Engineer: The target is an inhibitor I9 domain-containing protein from an unclassified Caldilineaceae bacterium, and the surface in question is a patch of strands with the loops beside them. The binder is a nanobody, numbered sequentially along its chain rather than by an antibody scheme.

Target: MSNEGHKKIPLALQRRIEGAPGETVYLLLHVSETGPAQIAAIERAGYVVRHETSIIPCYAVSGPARGLQALAEEAWLDRVEEDGTVQTMKQ

Starting nanobody: QVQLVESGGGSVQAGGSLRLSCAASGSTSSIHAMGWYRQAPGKQRELVAAIDNGGNTYYADFVKGRFTISRDNAKNTVYLQMNSLKPEDTAVYYCKAMVLSGSEPGYFDDYWGQGTQVTVSS

The two are predicted to dock like this:
Amino acid sequence: MSNEGHKKIPLALQRRIEGAPGETVYLLLHVSETGPAQIAAIERAGYVVRHETSIIPCYAVSGPARGLQALAEEAWLDRVEEDGTVQTMKQ
Amino acid sequence: QVQLVESGGGSVQAGGSLRLSCAASGSTSSIHAMGWYRQAPGKQRELVAAIDNGGNTYYADFVKGRFTISRDNAKNTVYLQMNSLKPEDTAVYYCKAMVLSGSEPGYFDDYWGQGTQVTVSS
Repeated sequence: MSNEGHKKIPLALQRRIEGAPGETVYLLLHVSETGPAQIAAIERAGYVVRHETSIIPCYAVSGPARGLQALAEEAWLDRVEEDGTVQTMKQ
Repeated sequence: QVQLVESGGGSVQAGGSLRLSCAASGSTSSIHAMGWYRQAPGKQRELVAAIDNGGNTYYADFVKGRFTISRDNAKNTVYLQMNSLKPEDTAVYYCKAMVLSGSEPGYFDDYWGQGTQVTVSS
């Protein structure tokens, strides 16, 4: 993953890619553009698009942590955050 | 559950300014983003501006620096400062909140305000 790719991903998620690349993660992908090409790239990286938000250009996705290695190189991906709603529901 | 109440709409001459407010109440700690949409008669509702929890702002192309979205976290209120208004800005302006779902992991529920009318005369 390039230096520019690393900047899009929080350090905690980078460590989970390294330590548990097959672990399912729930993510919010902040993007500069939306459309079928973006959805296709997300799916090729191993993610399911759970829904696309309408207020901000964001995809809610789930899938293996390692999929971020490919997605981080996409020019239209601005940043990634972990979806906190999954952590709340895990109890 | 989140309730949204817009205010600040009204009539103004072209070139004038208005400031819209959207006050959120209820489960406001679950709000992930808020934004403004508008709908003119016979047209589809369209995004104007949005702001997320990190303070990142998003604007439709037609805004072209004329509008500014901001947030007062202490009041759970989002503002839309509208400058250099044009007759084509005439519409009902709606506040929308993107709220983390309490019942479905990784999903958001959308809440809408009732809208406030903005009328710009030439």

What lies on that surface?

Analyst: The target's strands contribute Tyr26, Leu28, His30, His51, Ala60, Arg79 and Glu81. One loop carries Thr53, Ser54, Ile55, Ile56 and Pro57, and another carries Asp83. All structures and binding outcomes here are computed predictions, and none is measured in an assay. The starting nanobody has no reliable placement on the target, and it is the first incumbent, the best design so far, on which each mutation is made and judged.

Engineer: What does Ala33→Phe do in the nanobody's CDR1?

Analyst: Predicted binding is weaker. A methyl group becomes a bulky ring, but neither version is placed with confidence, so contacts cannot explain the loss. Ala33 stays.

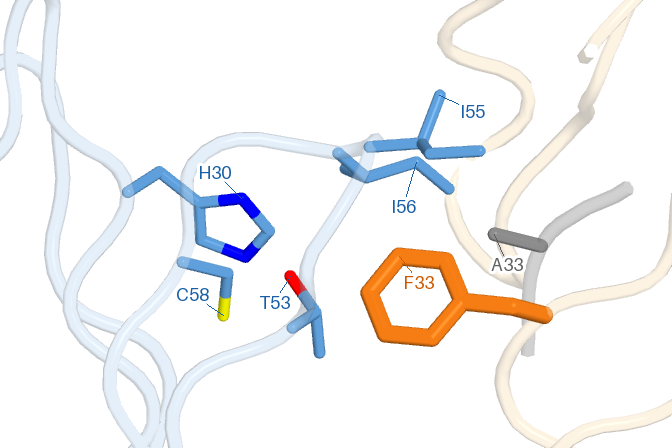
Ala33→Phe near target His30, Thr53, Ile55 and Ile56, with the old side chain gray, the new one orange and target residues blue, as in every close-up. Each close-up shows one of several predicted models, with close polar atoms joined by dashes; only those that persist from model to model count as bonds in the text.

Engineer: And Tyr58→Phe, in CDR2?

Analyst: That is also expected to hurt. The mutation removes only a hydroxyl, and with the pose still uncertain, I cannot assign that group a partner. Tyr58 is kept.

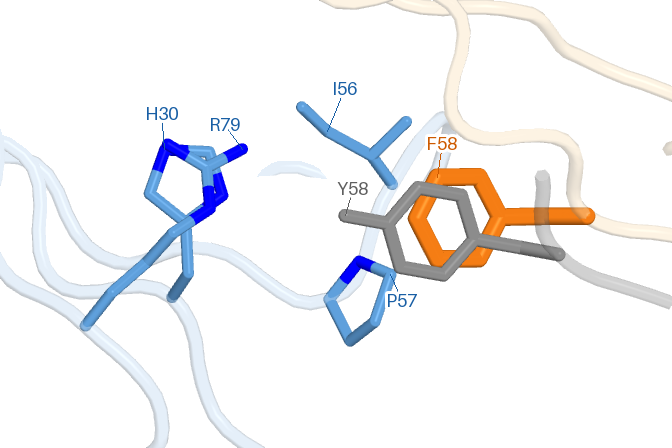
Tyr58→Phe with target His30, Ile56, Pro57 and Arg79.

Engineer: How does His32→Tyr fare in CDR1?

Analyst: This design is predicted to bind more tightly, and it becomes the incumbent. Where the histidine version has no settled pose, Tyr32 lies against the target's Leu28, His30, Ile56 and Val86 and hydrogen bonds to His30 and Glu81. A large ring with a polar tip plausibly suits this mixture of greasy and polar side chains.

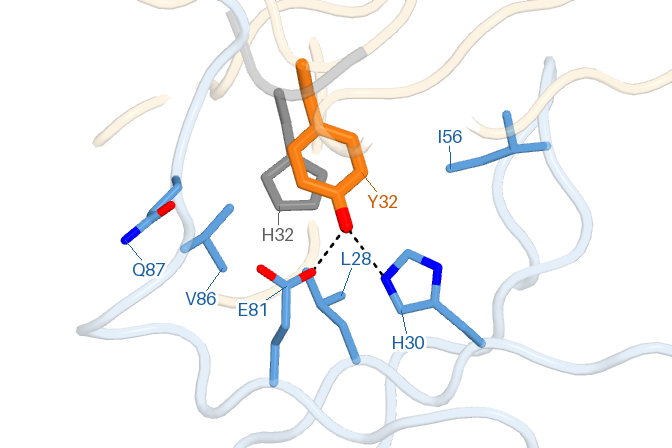
His32→Tyr with target Leu28, His30, Ile56, Glu81 and Val86.

Engineer: What about Asp110→Tyr, in CDR3?

Analyst: Predicted binding is stronger, so Tyr110 joins Tyr32 in the incumbent. The aspartate only grazes the target's Ser54, whereas the tyrosine rests on Ser54 and Ile55 and hydrogen bonds to the Ser54 backbone. The nanobody's framework Tyr37 also switches its hydrogen bond from the backbone of Ser54 to that of Ile55. An aromatic ring probably covers this uncharged loop better than a short carboxylate can.

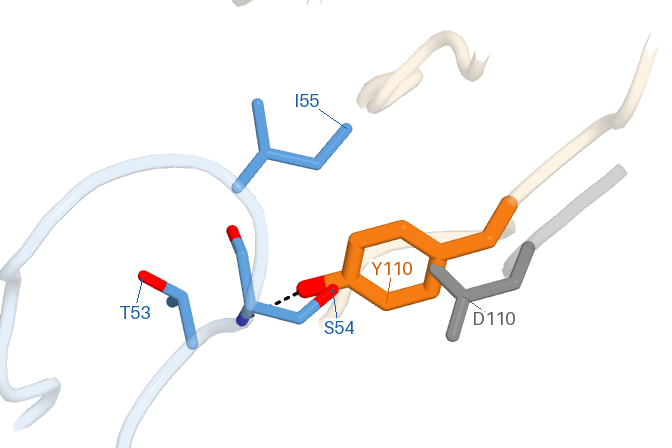
Asp110→Tyr with target Thr53, Ser54 and Ile55.

Engineer: What happens with Asp52→Asn in CDR2?

Analyst: The predicted effect is strongly negative. Asp52 sits against the target's Ile56 and forms a salt bridge with Arg79. Asparagine is nearly the same shape but neutral, and it only brushes His30, Ile56 and Arg79. The nanobody's Tyr32 also loses its packing against His30, and new contacts from Tyr107 to target Arg50 and from Phe108 to target His51 do not compensate. The charge seems to be what matters, and Asp52 remains.

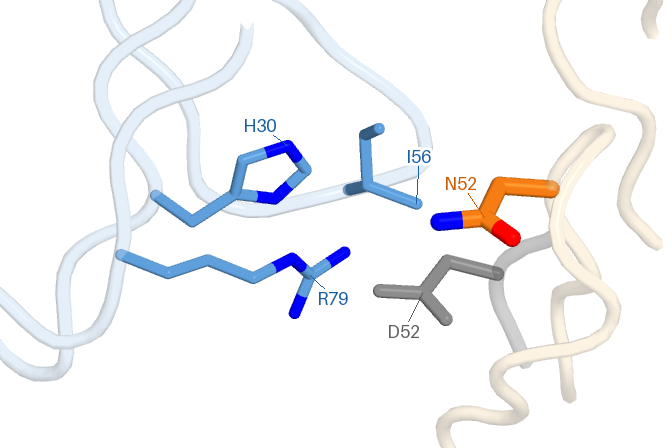
Asp52→Asn with target His30, Ile56 and Arg79.

Engineer: Where does Met98→Leu, in CDR3, come out?

Analyst: It is expected to help, and Leu98 is carried forward. Methionine touches the target's Thr53 and Ile56, while leucine keeps only Thr53. However, the nanobody's Phe108 and Tyr110 both gain contact with target His51. The shorter, branched side chain may let CDR3 settle more closely, so a residue can lose a contact of its own while the predicted interface improves.

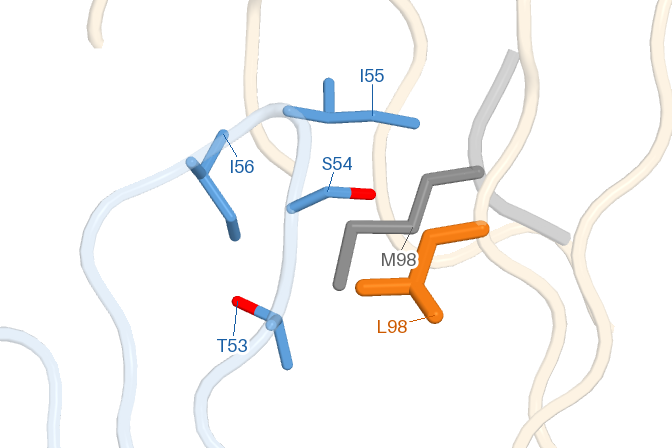
Met98→Leu with target Thr53, Ser54, Ile55 and Ile56.

Engineer: Further along CDR3, what is the effect of Pro105→Gln?

Analyst: Predicted binding is much weaker. Proline nestles against the target's Tyr26 and Asp83, and glutamine holds on to Tyr26 alone. Proline also restricts the backbone, so a flexible replacement may cost the loop its shape as well as that contact. The incumbent keeps Pro105.

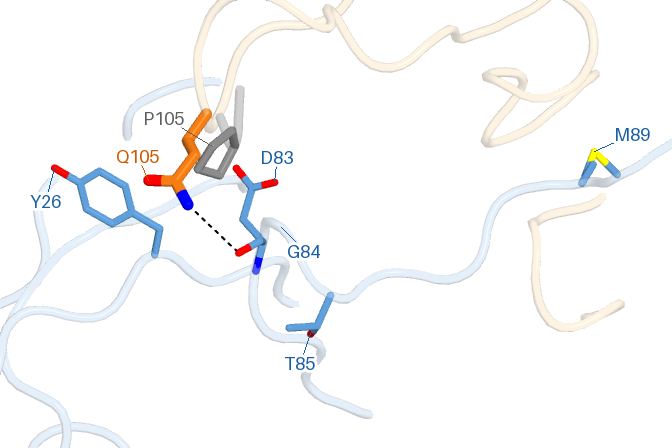
Pro105→Gln with target Tyr26, Asp83, Gly84 and Thr85.

Engineer: Back in CDR2, what about Tyr58→Met?

Analyst: This one is predicted to bind far more weakly. In the incumbent, Tyr58 leans on the target's Ile56 and Pro57, and with methionine the nanobody no longer has a dependable pose. A flat ring likely suits those residues better than a flexible chain. Phenylalanine also falls short in the earlier background, so the ring alone may not be enough. Tyr58 stays.

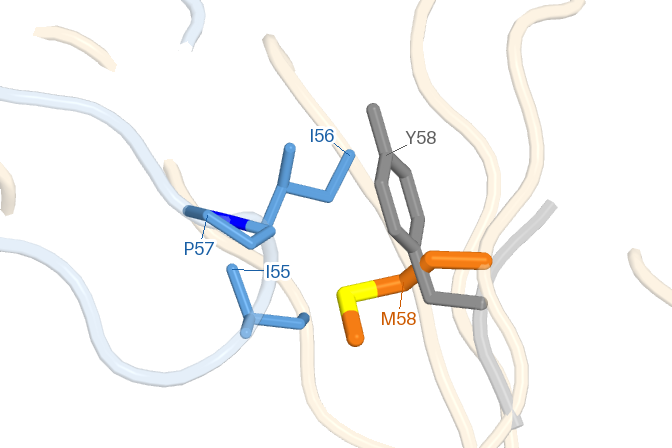
Tyr58→Met with target Ile55, Ile56 and Pro57.

Engineer: Does Tyr107→Lys in CDR3 change anything?

Analyst: Predicted binding is about the same, and the incumbent stands. Both side chains make only glancing contact with the target's Asp83. Lysine could in principle pair with that carboxylate, but no salt bridge appears, which suggests that this position contributes little.

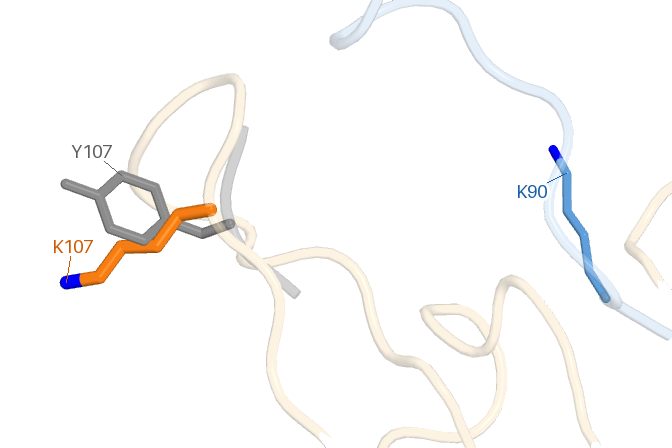
Tyr107→Lys with target Lys90.

Engineer: How about Ala50→Trp in CDR2?

Analyst: It is expected to hurt badly. Ala50 is in direct contact with the target's Ile55, and with tryptophan the placement becomes uncertain. The likely reason is crowding, since a methyl group already reaches the isoleucine and an indole needs far more room. Ala50 is retained.

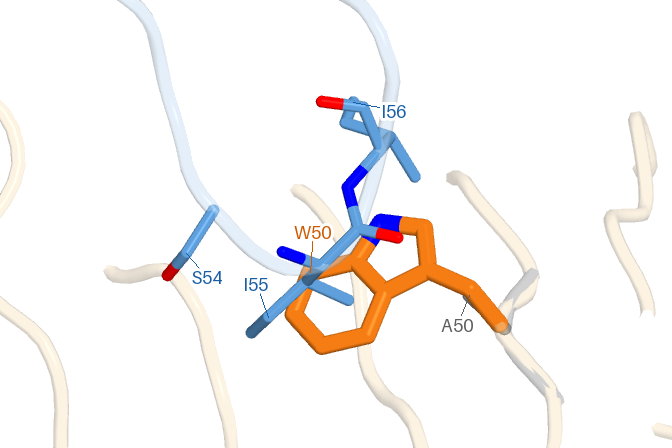
Ala50→Trp, with the variant laid onto the earlier design's pose beside target Ser54, Ile55 and Ile56.

Engineer: What comes of Ser103→Tyr in CDR3?

Analyst: The predicted effect is negative, so serine stays. Neither residue makes a lasting contact with the target, and the contacts therefore leave this result unexplained.

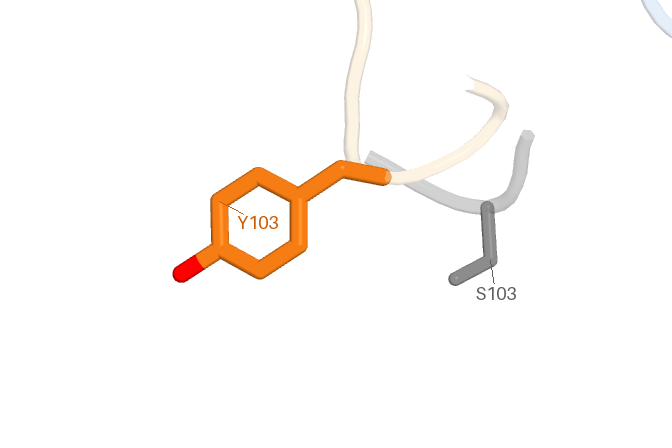
Ser103→Tyr, with the old binder laid onto the new pose and no target residue close enough to be drawn.

Engineer: And Met34→Phe, in CDR1?

Analyst: The design is predicted to bind more weakly and is dropped. Either residue only skims the target's Ile55. Elsewhere, the nanobody's Asn53 loses its hydrogen bonds to target Arg79 and Glu81, while Pro105 gains contact with target Val86. Position 34 usually points into a nanobody's core, so changing it may shift the neighbouring loops.

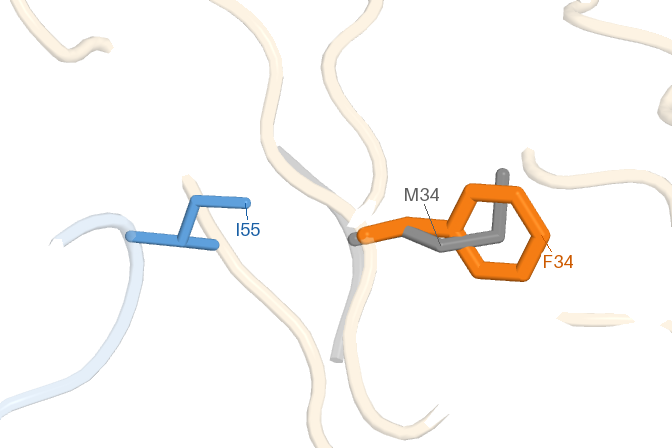
Met34→Phe with target Ile55.

Engineer: What does Met34→Leu do at the same position?

Analyst: Predicted binding is weaker here too. The faint contact with target Ile55 persists, and no other contact changes to account for the loss. Leucine is close to methionine in size, so bulk alone cannot explain both results. Methionine's flexible, unbranched shape may simply fit the core best, and it remains.

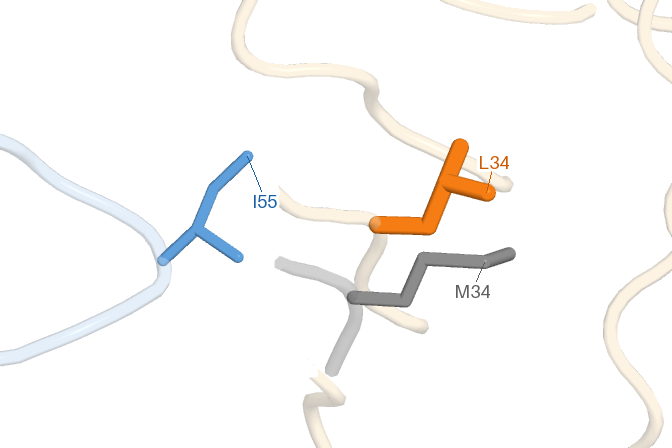
Met34→Leu with target Ile55.

Engineer: How does Ala97→Phe, near the start of CDR3, turn out?

Analyst: Its predicted effect is large and negative. Alanine has only marginal contact with the target's Ile55, and the phenylalanine design cannot be placed reliably. The ring may disturb the base of CDR3, between the contacting residues Lys96 and Leu98. The incumbent keeps Ala97.

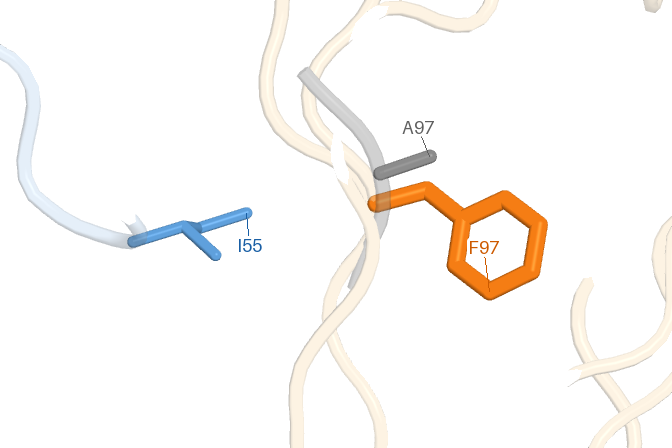
Ala97→Phe with target Ile55.

Engineer: What is the result of Tyr110→Leu in CDR3?

Analyst: Predicted binding is far weaker. By now Tyr110 lies against the target's His51, Ser54 and Ile55, with hydrogen bonds to His51 and the Ser54 backbone. With leucine, confidence in the whole pose is lost. Since both polar aspartate and greasy leucine do worse, the site appears to favor tyrosine's combination of ring and hydroxyl. Tyr110 stays.

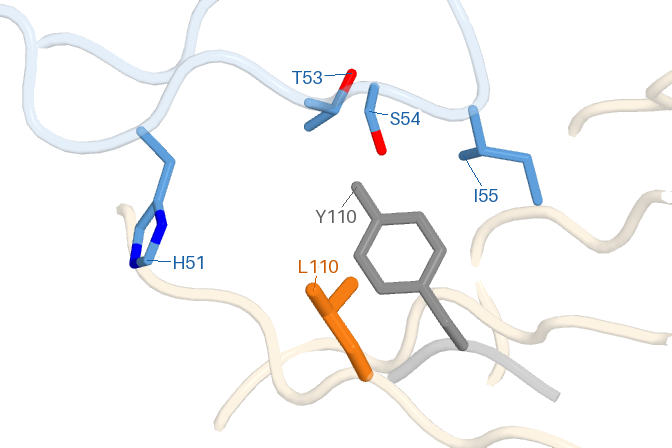
Tyr110→Leu with target His51, Thr53, Ser54 and Ile55.

Engineer: And Tyr32→Leu in CDR1?

Analyst: That is expected to hurt, and Tyr32 is kept. In the incumbent, the tyrosine contacts the target's Leu28, His30, Ile56 and Glu81 and hydrogen bonds to His30 and Glu81. Leucine retains only Leu28, and the nanobody's Tyr110 also loses its packing against target His51. Leucine and histidine are both shorter than tyrosine, so reach, together with the hydroxyl, probably matters here.

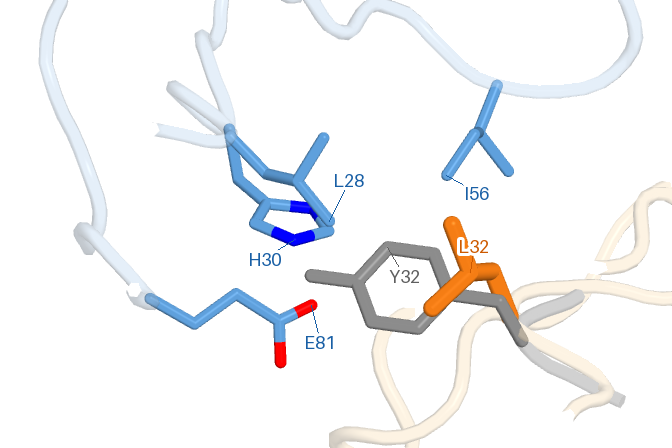
Tyr32→Leu with target Leu28, His30, Ile56 and Glu81.

Engineer: Which design is best overall?

Analyst: The one carrying His32→Tyr, Asp110→Tyr and Met98→Leu. It is predicted to bind much more tightly than the starting nanobody, and its interface is modelled with confidence.

Final nanobody: QVQLVESGGGSVQAGGSLRLSCAASGSTSSIYAMGWYRQAPGKQRELVAAIDNGGNTYYADFVKGRFTISRDNAKNTVYLQMNSLKPEDTAVYYCKALVLSGSEPGYFDYYWGQGTQVTVSS

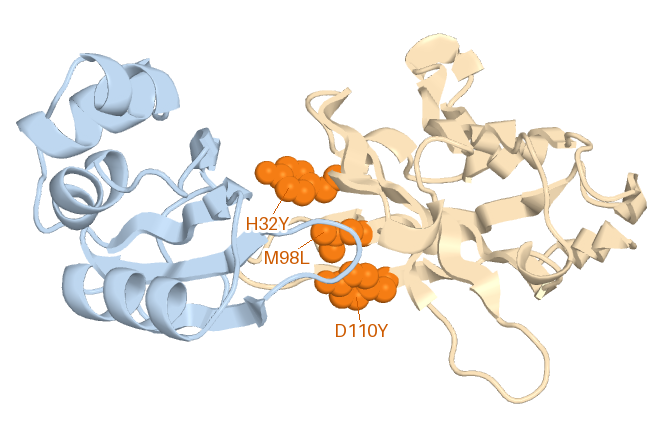
The whole final complex, with the target pale blue, the binder pale orange and the side chains that differ from the start as orange spheres.

Engineer: So what does this target want from a binder?

Analyst: The predictions favor a close fit around its protruding nonpolar loop residues, Ile55, Ile56 and Pro57. The nanobody supplies small alanines at 33 and 50, the ring of Tyr58, and contacts from Tyr37 and Lys96, with Leu98 beside target Thr53. They also favor tyrosines that both pack and hydrogen bond: Tyr32 at the target's His30 and Glu81, and Tyr110 at its His51 and Ser54.

Target Arg79 calls for a negative charge at nanobody position 52, alongside Asn53, which hydrogen bonds to Arg79 and Glu81. In CDR3, the predictions favor proline at 105, against target Tyr26 and Asp83. Gly106 bonds to Asp83 through its backbone, and Phe108 covers target Leu28, His51 and Ala60, though neither is varied here. Position 107 tolerates lysine without gain.

The changes to avoid, by these predictions, are bulky rings at nanobody positions 33, 50, 97 and 103, phenylalanine or leucine in place of Met34, loss of the charge at 52 or the proline at 105, and trading the tyrosines at 32, 58 and 110 for purely nonpolar side chains.